Client: How does a binder grip a site that mixes exposed charges with greasy side chains? The target is the sulfur carrier protein ThiS from a Verrucomicrobiota bacterium: MKTEMGKIIVNGEMRECLLPCTVADLLKELDLKPTQVVVERNGEVLPKARMASVLLHHGDSVEIILPVAGG

The starting nanobody is: QVQLVESGGGLVQAGGSLRLSCTASGRTSSILQVAWFRQAPGKERDRVSAINWDSGRTWYHDSVKGRFTISRDNAKNTVYLQMNSLKPEDTAVYYCAALAPDPDNPRRLRTYWGQGTQVTVSS

In silico complex, binder last:
């Protein structure tokens, strides 16, 4: 799959990155595992099982949510 | 809260080098990633490089790969950006940014910004 530099919004901030990439790839960039977070893509909750296959494209909006207050 | 202070900007001739520093204070144990952004006049703010707080994993924008190196000294809570082979196109205000939980809503992540430091590369 060919990738190009594009932009996504992550937690309200624009980020340049090589796209397409999976949600799991984005989490790995942040040292987060799918088991540690809830992810919303374009306003919809993305189940953990789909994070490794769902592709992000230019203009996508991602919210990463910590499901338990970490100490 | 996380507070960030940048330093190290200045005027340099093309081909030269500068090292930027970003020192974090406050709740630094909650930081996930520190990144450098830059904004030239009339342009959008672009992400230049990033380093993960705990693992040290790095990321570079293609325009700076091979020229810029991001690093971190955990004992000093400081992130560095070594900028070599500088070009006039690198001229911008450089901002340090940290991604960490929002203290008012700790299930959400928030970006904390430094004040910015000017880098000017003359031909």
């Amino acid at each position: 799959m060919k990738t190009e530099m594009g932009k996504i919004i992550v937690n309200g901030e624009m980020r340049e990155c090589l796209l397409p990439c999976t949600v799991a790839d984005l989490l790995k960039e942040l040292d987060l595992k799918p088991t540690q977070v809830v992810v919303e893509r374009n306003g919809e909750v993305l189940p953990k099982a789909r994070m490794a296959s769902v592709l992000l494209h230019h203009g996508d909006s991602v919210e990463i949510i910590l499901p338990v207050a970490g100490g | 809260q996380v507070q960030l202070v940048e330093s190290g900007g200045g005027l340099v001739q093309a081909g030269g080098s500068l090292r930027l520093s970003c020192t974090a204070s406050g709740r630094t144990s909650s930081i996930l990633q520190v990144a450098w952004f830059r904004q030239a006049p009339g342009k959008e703010r672009d992400r230049v490089s990033a380093i993960n707080w705990d693992s040290g994993r790095t990321w570079y924008h293609d325009s700076v790969k091979g020229r810029f190196t991001i690093s971190r000294d955990n004992a000093k809570n400081t992130v560095y950006l070594q900028m070599n082979s500088l070009k006039p196109e690198d001229t911008a205000v450089y901002y340090c940014a940290a991604l960490a939980p929002d203290p008012d809503n700790p299930r959400r992540l928030r970006t904390y910004w430094g004040q910015g430091t000017q880098v000017t590369v003359s031909s």

Consultant: Buried charges need partners to replace water, and greasy groups need a close fit. All structures and binding changes here are a model's predictions, not observations. Numbering runs sequentially along each chain, and every change is in the binder.

Client: Take Leu32Phe + Arg57Ile + Pro106Tyr. Binder Leu32 meets the target's own Leu32, Arg57 binds target Lys28 and Asp31, and Pro106 grazes target Leu66. Is predicted affinity enhanced?

Consultant: No, diminished, with no reliable pose. Isoleucine cannot keep the Asp31 salt bridge, which may contribute.

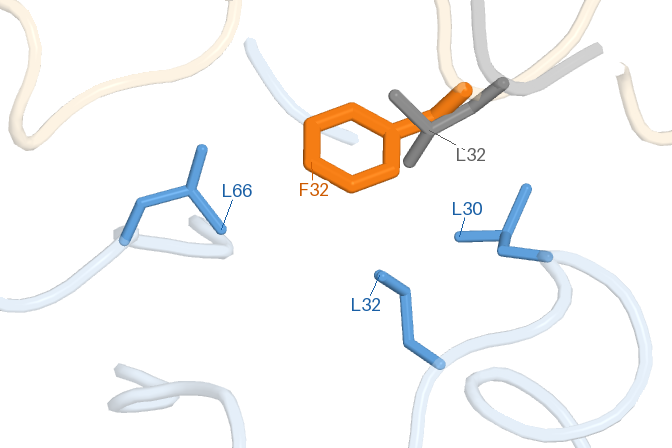
Leu32Phe near target Leu30, Leu32 and Leu66, with old side chains gray, new ones orange and target residues blue. Dashes in these pictures mark polar contacts in a single prediction; the text goes by what most predictions agree on, which may be fewer bonds.

Client: Gln33Glu + Asn52Ser + Asp54Arg? Gln33 touches target Arg15, Glu29 and Leu30, Asn52 bonds to Glu29 and Asp31, and Asp54 has no steady partner. Tighter or looser?

Consultant: Tighter, as modelled, so this becomes the working design. Glu33 forms a salt bridge with target Arg15, Ser52 keeps the bond to Glu29's backbone, and Arg54 brushes Asp31. Better charge matching probably helps.

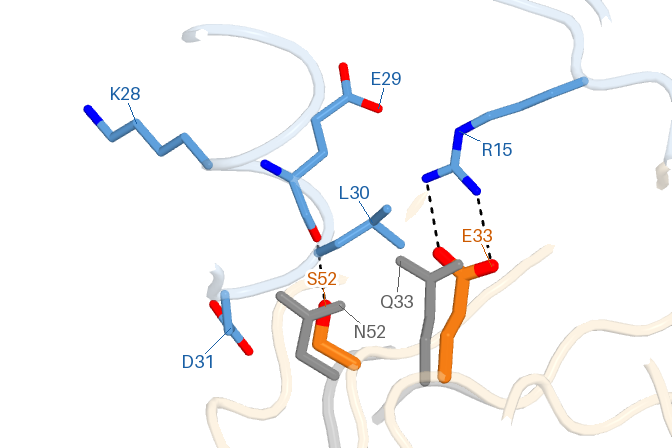
Gln33Glu + Asn52Ser by target Arg15, Glu29 and Asp31.

Client: Is binding preserved with Glu33Trp + Arg57Gly + Leu109Ile? Glu33 and Arg57 hold those salt bridges, and Leu109 lies against target Asn11, Ile64 and Leu66.

Consultant: No, predicted binding falls sharply, without a credible pose. Removing both bridges is a plausible cause.

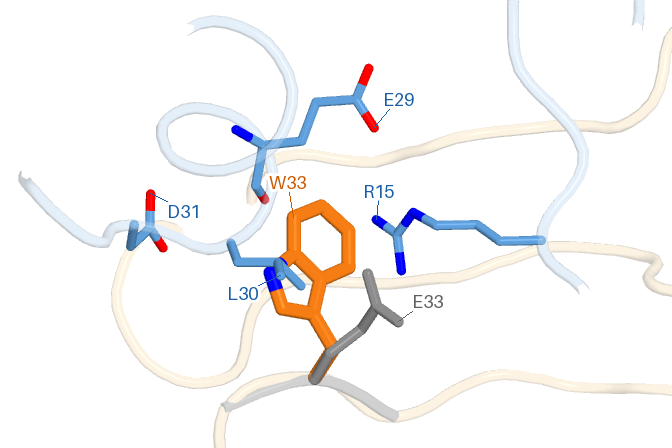
Glu33Trp overlaid on the earlier pose, near target Arg15 and Leu30.

Client: Does Leu32Gln + Ser55Lys + Leu99Gly enhance affinity? Leu32 covers target Leu32, Ser55 hydrogen-bonds to Asp31, and Leu99 skims Leu30.

Consultant: No, it is computed to be much diminished, and the placement is uncertain. The target's leucines may lose their greasy cover.

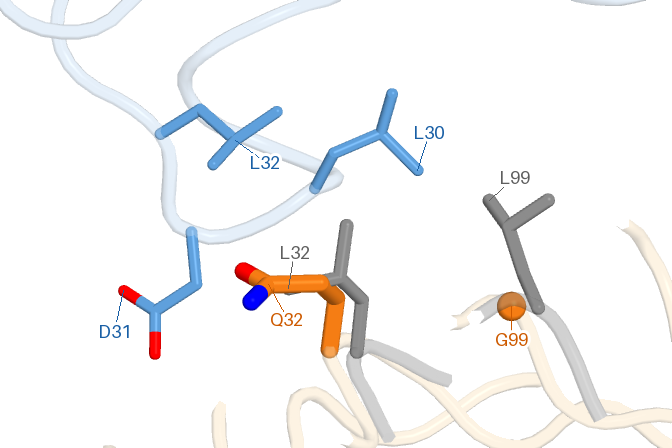
Leu32Gln + Leu99Gly near target Leu30 and Leu32.

Client: Tighter or looser after Leu32Phe + Arg57Val + Thr111Asp? The first two sites face target Leu32 and Asp31, while Thr111 just reaches Glu13.

Consultant: Far looser in the prediction, with no dependable pose. A salt bridge is sacrificed, and Asp111 might repel target Glu13.

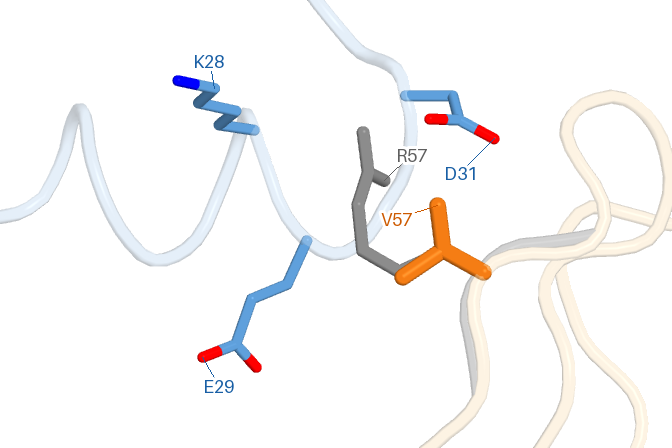
Arg57Val overlaid on the earlier pose, near target Lys28 and Asp31.

Client: Does binding survive Leu32Val + Ser52Asn + Arg108Trp? Leu32 meets target Leu32, Ser52 bonds to Glu29's backbone, and Arg108 pairs with Glu63 and rests on Ile65.

Consultant: No, it is predicted to drop steeply, with no settled pose. Asn52 works in the starting design, so valine's shorter reach or tryptophan's bulk seems likelier to blame.

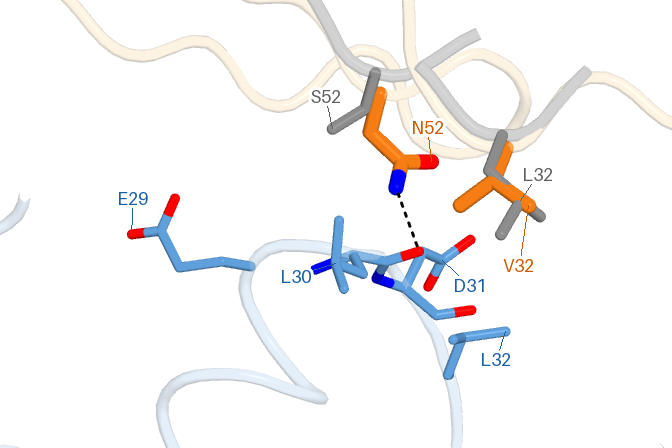
Ser52Asn + Leu32Val near target Glu29, Asp31 and Leu32.

Client: Is affinity enhanced by Leu32Phe + Ser55Asn + Arg107His? Leu32 and Ser55 engage target Leu32 and Asp31, and Arg107 runs along Ile65, Leu66 and Val68.

Consultant: No, modelled affinity is diminished. Phe32 reaches target Leu32 and Leu66, and His107 keeps a backbone bond to Leu66. However, Asn55 hardly meets Asp31 and Ser52 releases Glu29, so lost hydrogen bonds may explain it.

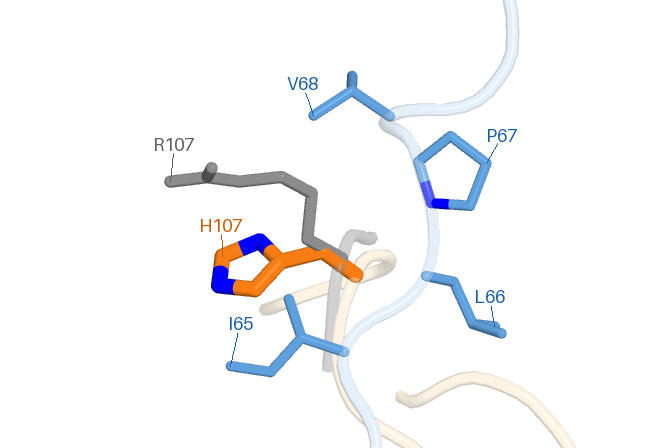
Arg107His beside target Ile65, Leu66 and Val68.

Client: Tighter or looser with Pro106Met + Arg107Lys + Thr111Ile? Pro106 and Thr111 lightly touch target Leu66 and Glu13, and Arg107 pairs with Leu66 through its backbone.

Consultant: Much looser, by prediction. No trustworthy pose emerges, and the old contacts don't explain why.

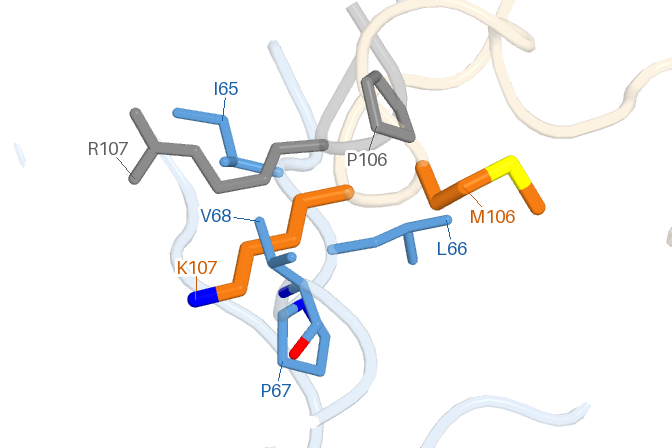
Arg107Lys + Pro106Met overlaid on the earlier pose, along target Ile65 to Val68.

Client: Is binding preserved in Ser55Ile + Arg107Lys + Arg108Asn? The old residues bond to target Asp31, Leu66 and Glu63, respectively.

Consultant: Yes, essentially preserved in the model, and the working design stays. Lys107 retains the backbone bond, Ile55 rests on target Asp31, and Asn108 has no steady partner. A new salt bridge from binder Arg54 to Asp31 may offset the losses.

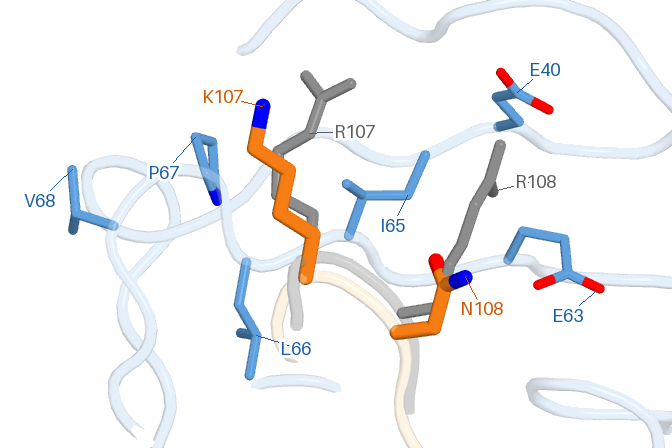
Arg107Lys + Arg108Asn near target Glu63, Leu66 and Pro67.

Client: Does Ser52Tyr + Arg54Pro + Arg57Lys enhance affinity? Ser52 bonds to target Glu29, Arg54 grazes Asp31, and Arg57 holds Lys28 and Asp31.

Consultant: No, expected affinity is greatly diminished, with no convincing pose. Lysine keeps the charge but offers fewer hydrogen-bonding options, while tyrosine and proline could distort CDR2.

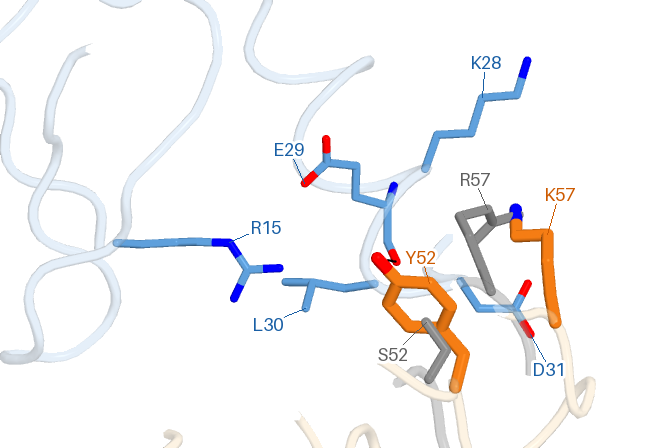
Ser52Tyr + Arg57Lys near target Lys28, Glu29 and Asp31.

Client: Tighter or looser after Arg54Tyr + Ser55Glu + Thr111Pro? Arg54 and Ser55 adjoin target Asp31, and Thr111 brushes Glu13.

Consultant: Far looser, as computed, and the pose is unresolved. Removing a positive charge and adding a negative one beside Asp31 probably causes repulsion.

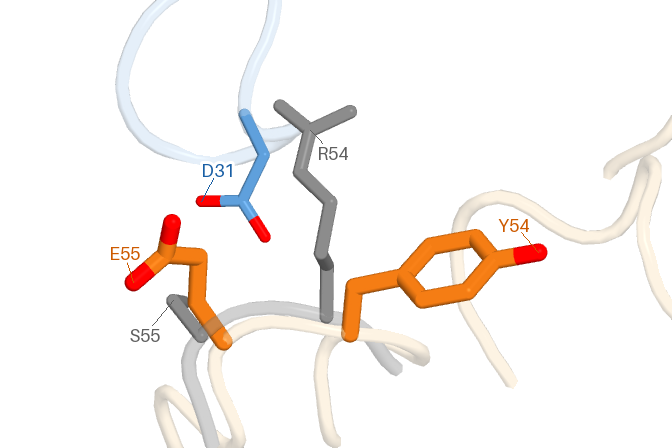
Ser55Glu + Arg54Tyr near target Asp31.

Client: Is binding preserved with Leu32Tyr + Pro106Gly + Thr111Trp? Leu32 sits on target Leu32, while Pro106 and Thr111 only skim Leu66 and Glu13.

Consultant: Preserved and greatly improved in the prediction, making this the working design. Tyr32 spans target Leu32 and Leu66, and Gly106 grazes Ile65. Trp111 lies against Asn11 and Glu13 and hydrogen-bonds to Val10's backbone. Binder Arg108 also gains a salt bridge to target Glu40. The rings probably fill spare room, though no change can be credited alone.

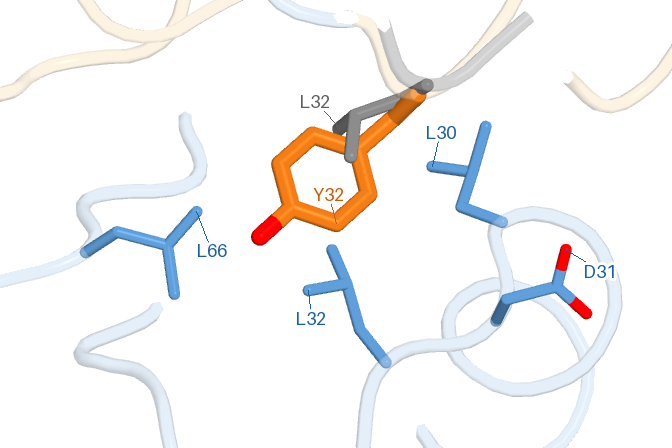
Leu32Tyr beside target Leu32 and Leu66.

Client: Is affinity enhanced by Ser52Asn + Ser55Gly + Leu109Asn? The serines bond to target Glu29 and Asp31, and Leu109 nestles against Asn11 and Ile64, with backbone bonds to both.

Consultant: No, predicted affinity is much diminished, without a reliable pose. Asparagine may be too polar to lie against Ile64.

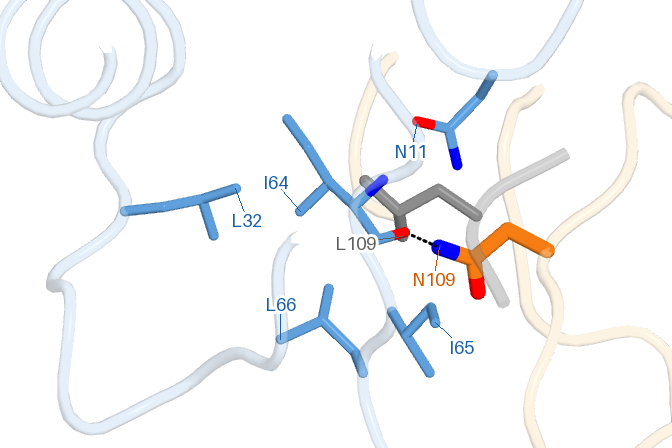
Leu109Asn near target Asn11, Ile64 and Leu66.

Client: Tighter or looser with Ser55Lys + Arg107Phe + Trp111Val? Ser55 bonds to target Asp31, Arg107 to Leu66, and Trp111 to Val10.

Consultant: Far looser, as modelled. Lys55 merely leans on target Asp31, Phe107 keeps one backbone bond and touches Ala69, and Val111 reaches only Glu13. Hydrogen bonds disappear at all three sites, the likely cost.

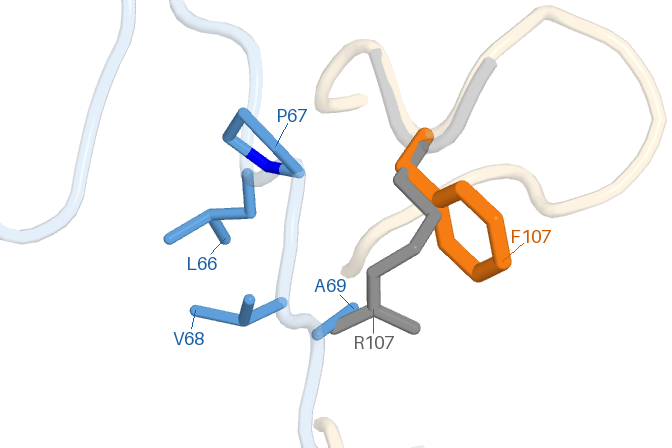
Arg107Phe beside target Leu66, Val68 and Ala69.

Client: Does binding hold with Arg57Ser + Gly106Val + Trp111Thr? Arg57 grips target Lys28, Glu29 and Asp31, Gly106 skims Ile65, and Trp111 covers Asn11 and Glu13.

Consultant: No, computed binding is heavily reduced, with no clear pose. Serine and threonine are probably too short to replace those contacts.

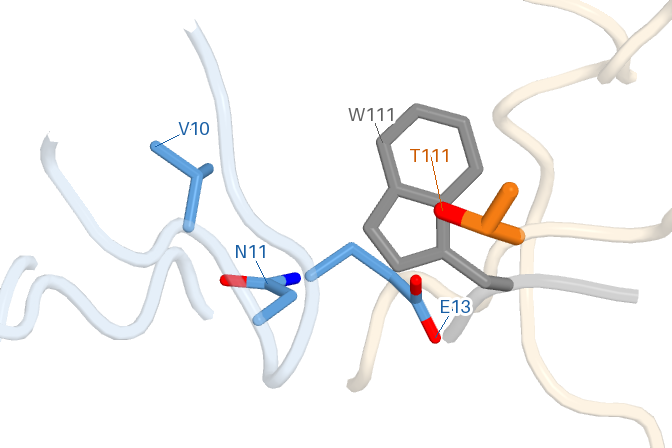
Trp111Thr near target Val10, Asn11 and Glu13.

Client: Does Tyr32Asp + Arg57Gln + Leu109His enhance affinity? Tyr32 covers target Leu32 and Leu66, Arg57 pairs with Asp31, and Leu109 meets Asn11 and Ile64.

Consultant: No, it is predicted to be far lower, and the placement is doubtful. A charge facing leucines and a lost salt bridge could both hurt.

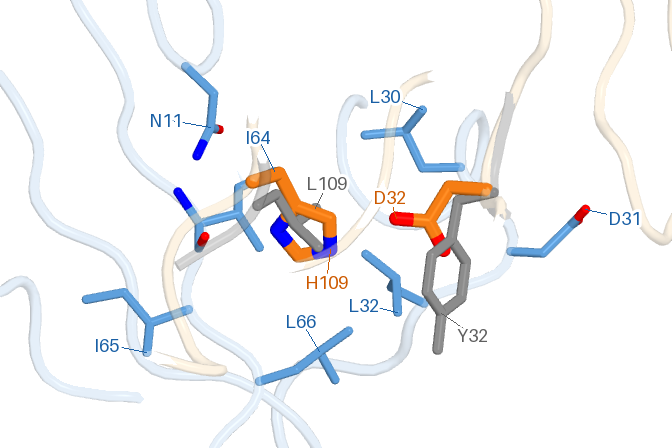
Leu109His + Tyr32Asp overlaid on the earlier pose, near target Leu32, Ile64 and Leu66.

Client: Which design is best overall?

Consultant: The one carrying Leu32Tyr + Gln33Glu + Asn52Ser + Asp54Arg + Pro106Gly + Thr111Trp. It has a confidently modelled interface and far better predicted binding than the start: QVQLVESGGGLVQAGGSLRLSCTASGRTSSIYEVAWFRQAPGKERDRVSAISWRSGRTWYHDSVKGRFTISRDNAKNTVYLQMNSLKPEDTAVYYCAALAPDPDNGRRLRWYWGQGTQVTVSS

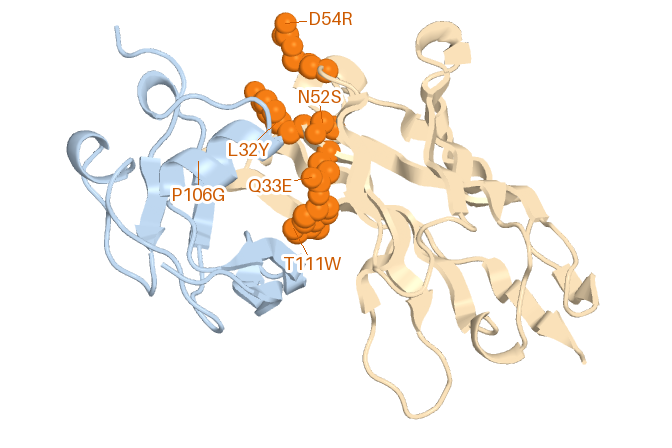
The final complex, with the target pale blue, the binder pale orange and changed side chains as orange spheres.

Client: So what does this target want?

Consultant: The predictions favor large rings on the binder, with Tyr32 over target Leu32 and Leu66, and Trp111 over Asn11 and Glu13. They also favor matched charges: Glu33 for target Arg15, Arg57 for Asp31 and, less essentially, Arg108 for Glu40 and Glu63. Small hydrogen-bonding side chains suit binder positions 52 and 55. Binder residues 107 and 109 pair their backbones with target Leu66 and Ile64, and 107 accepts lysine as well as arginine.

Avoid acids beside target Asp31, small or charged residues at binder 32, and shrinking Trp111. Keep Arg57 and Leu109, since every variant replacing either loses its dependable pose. These changes all come in groups, so each single-position preference remains an inference.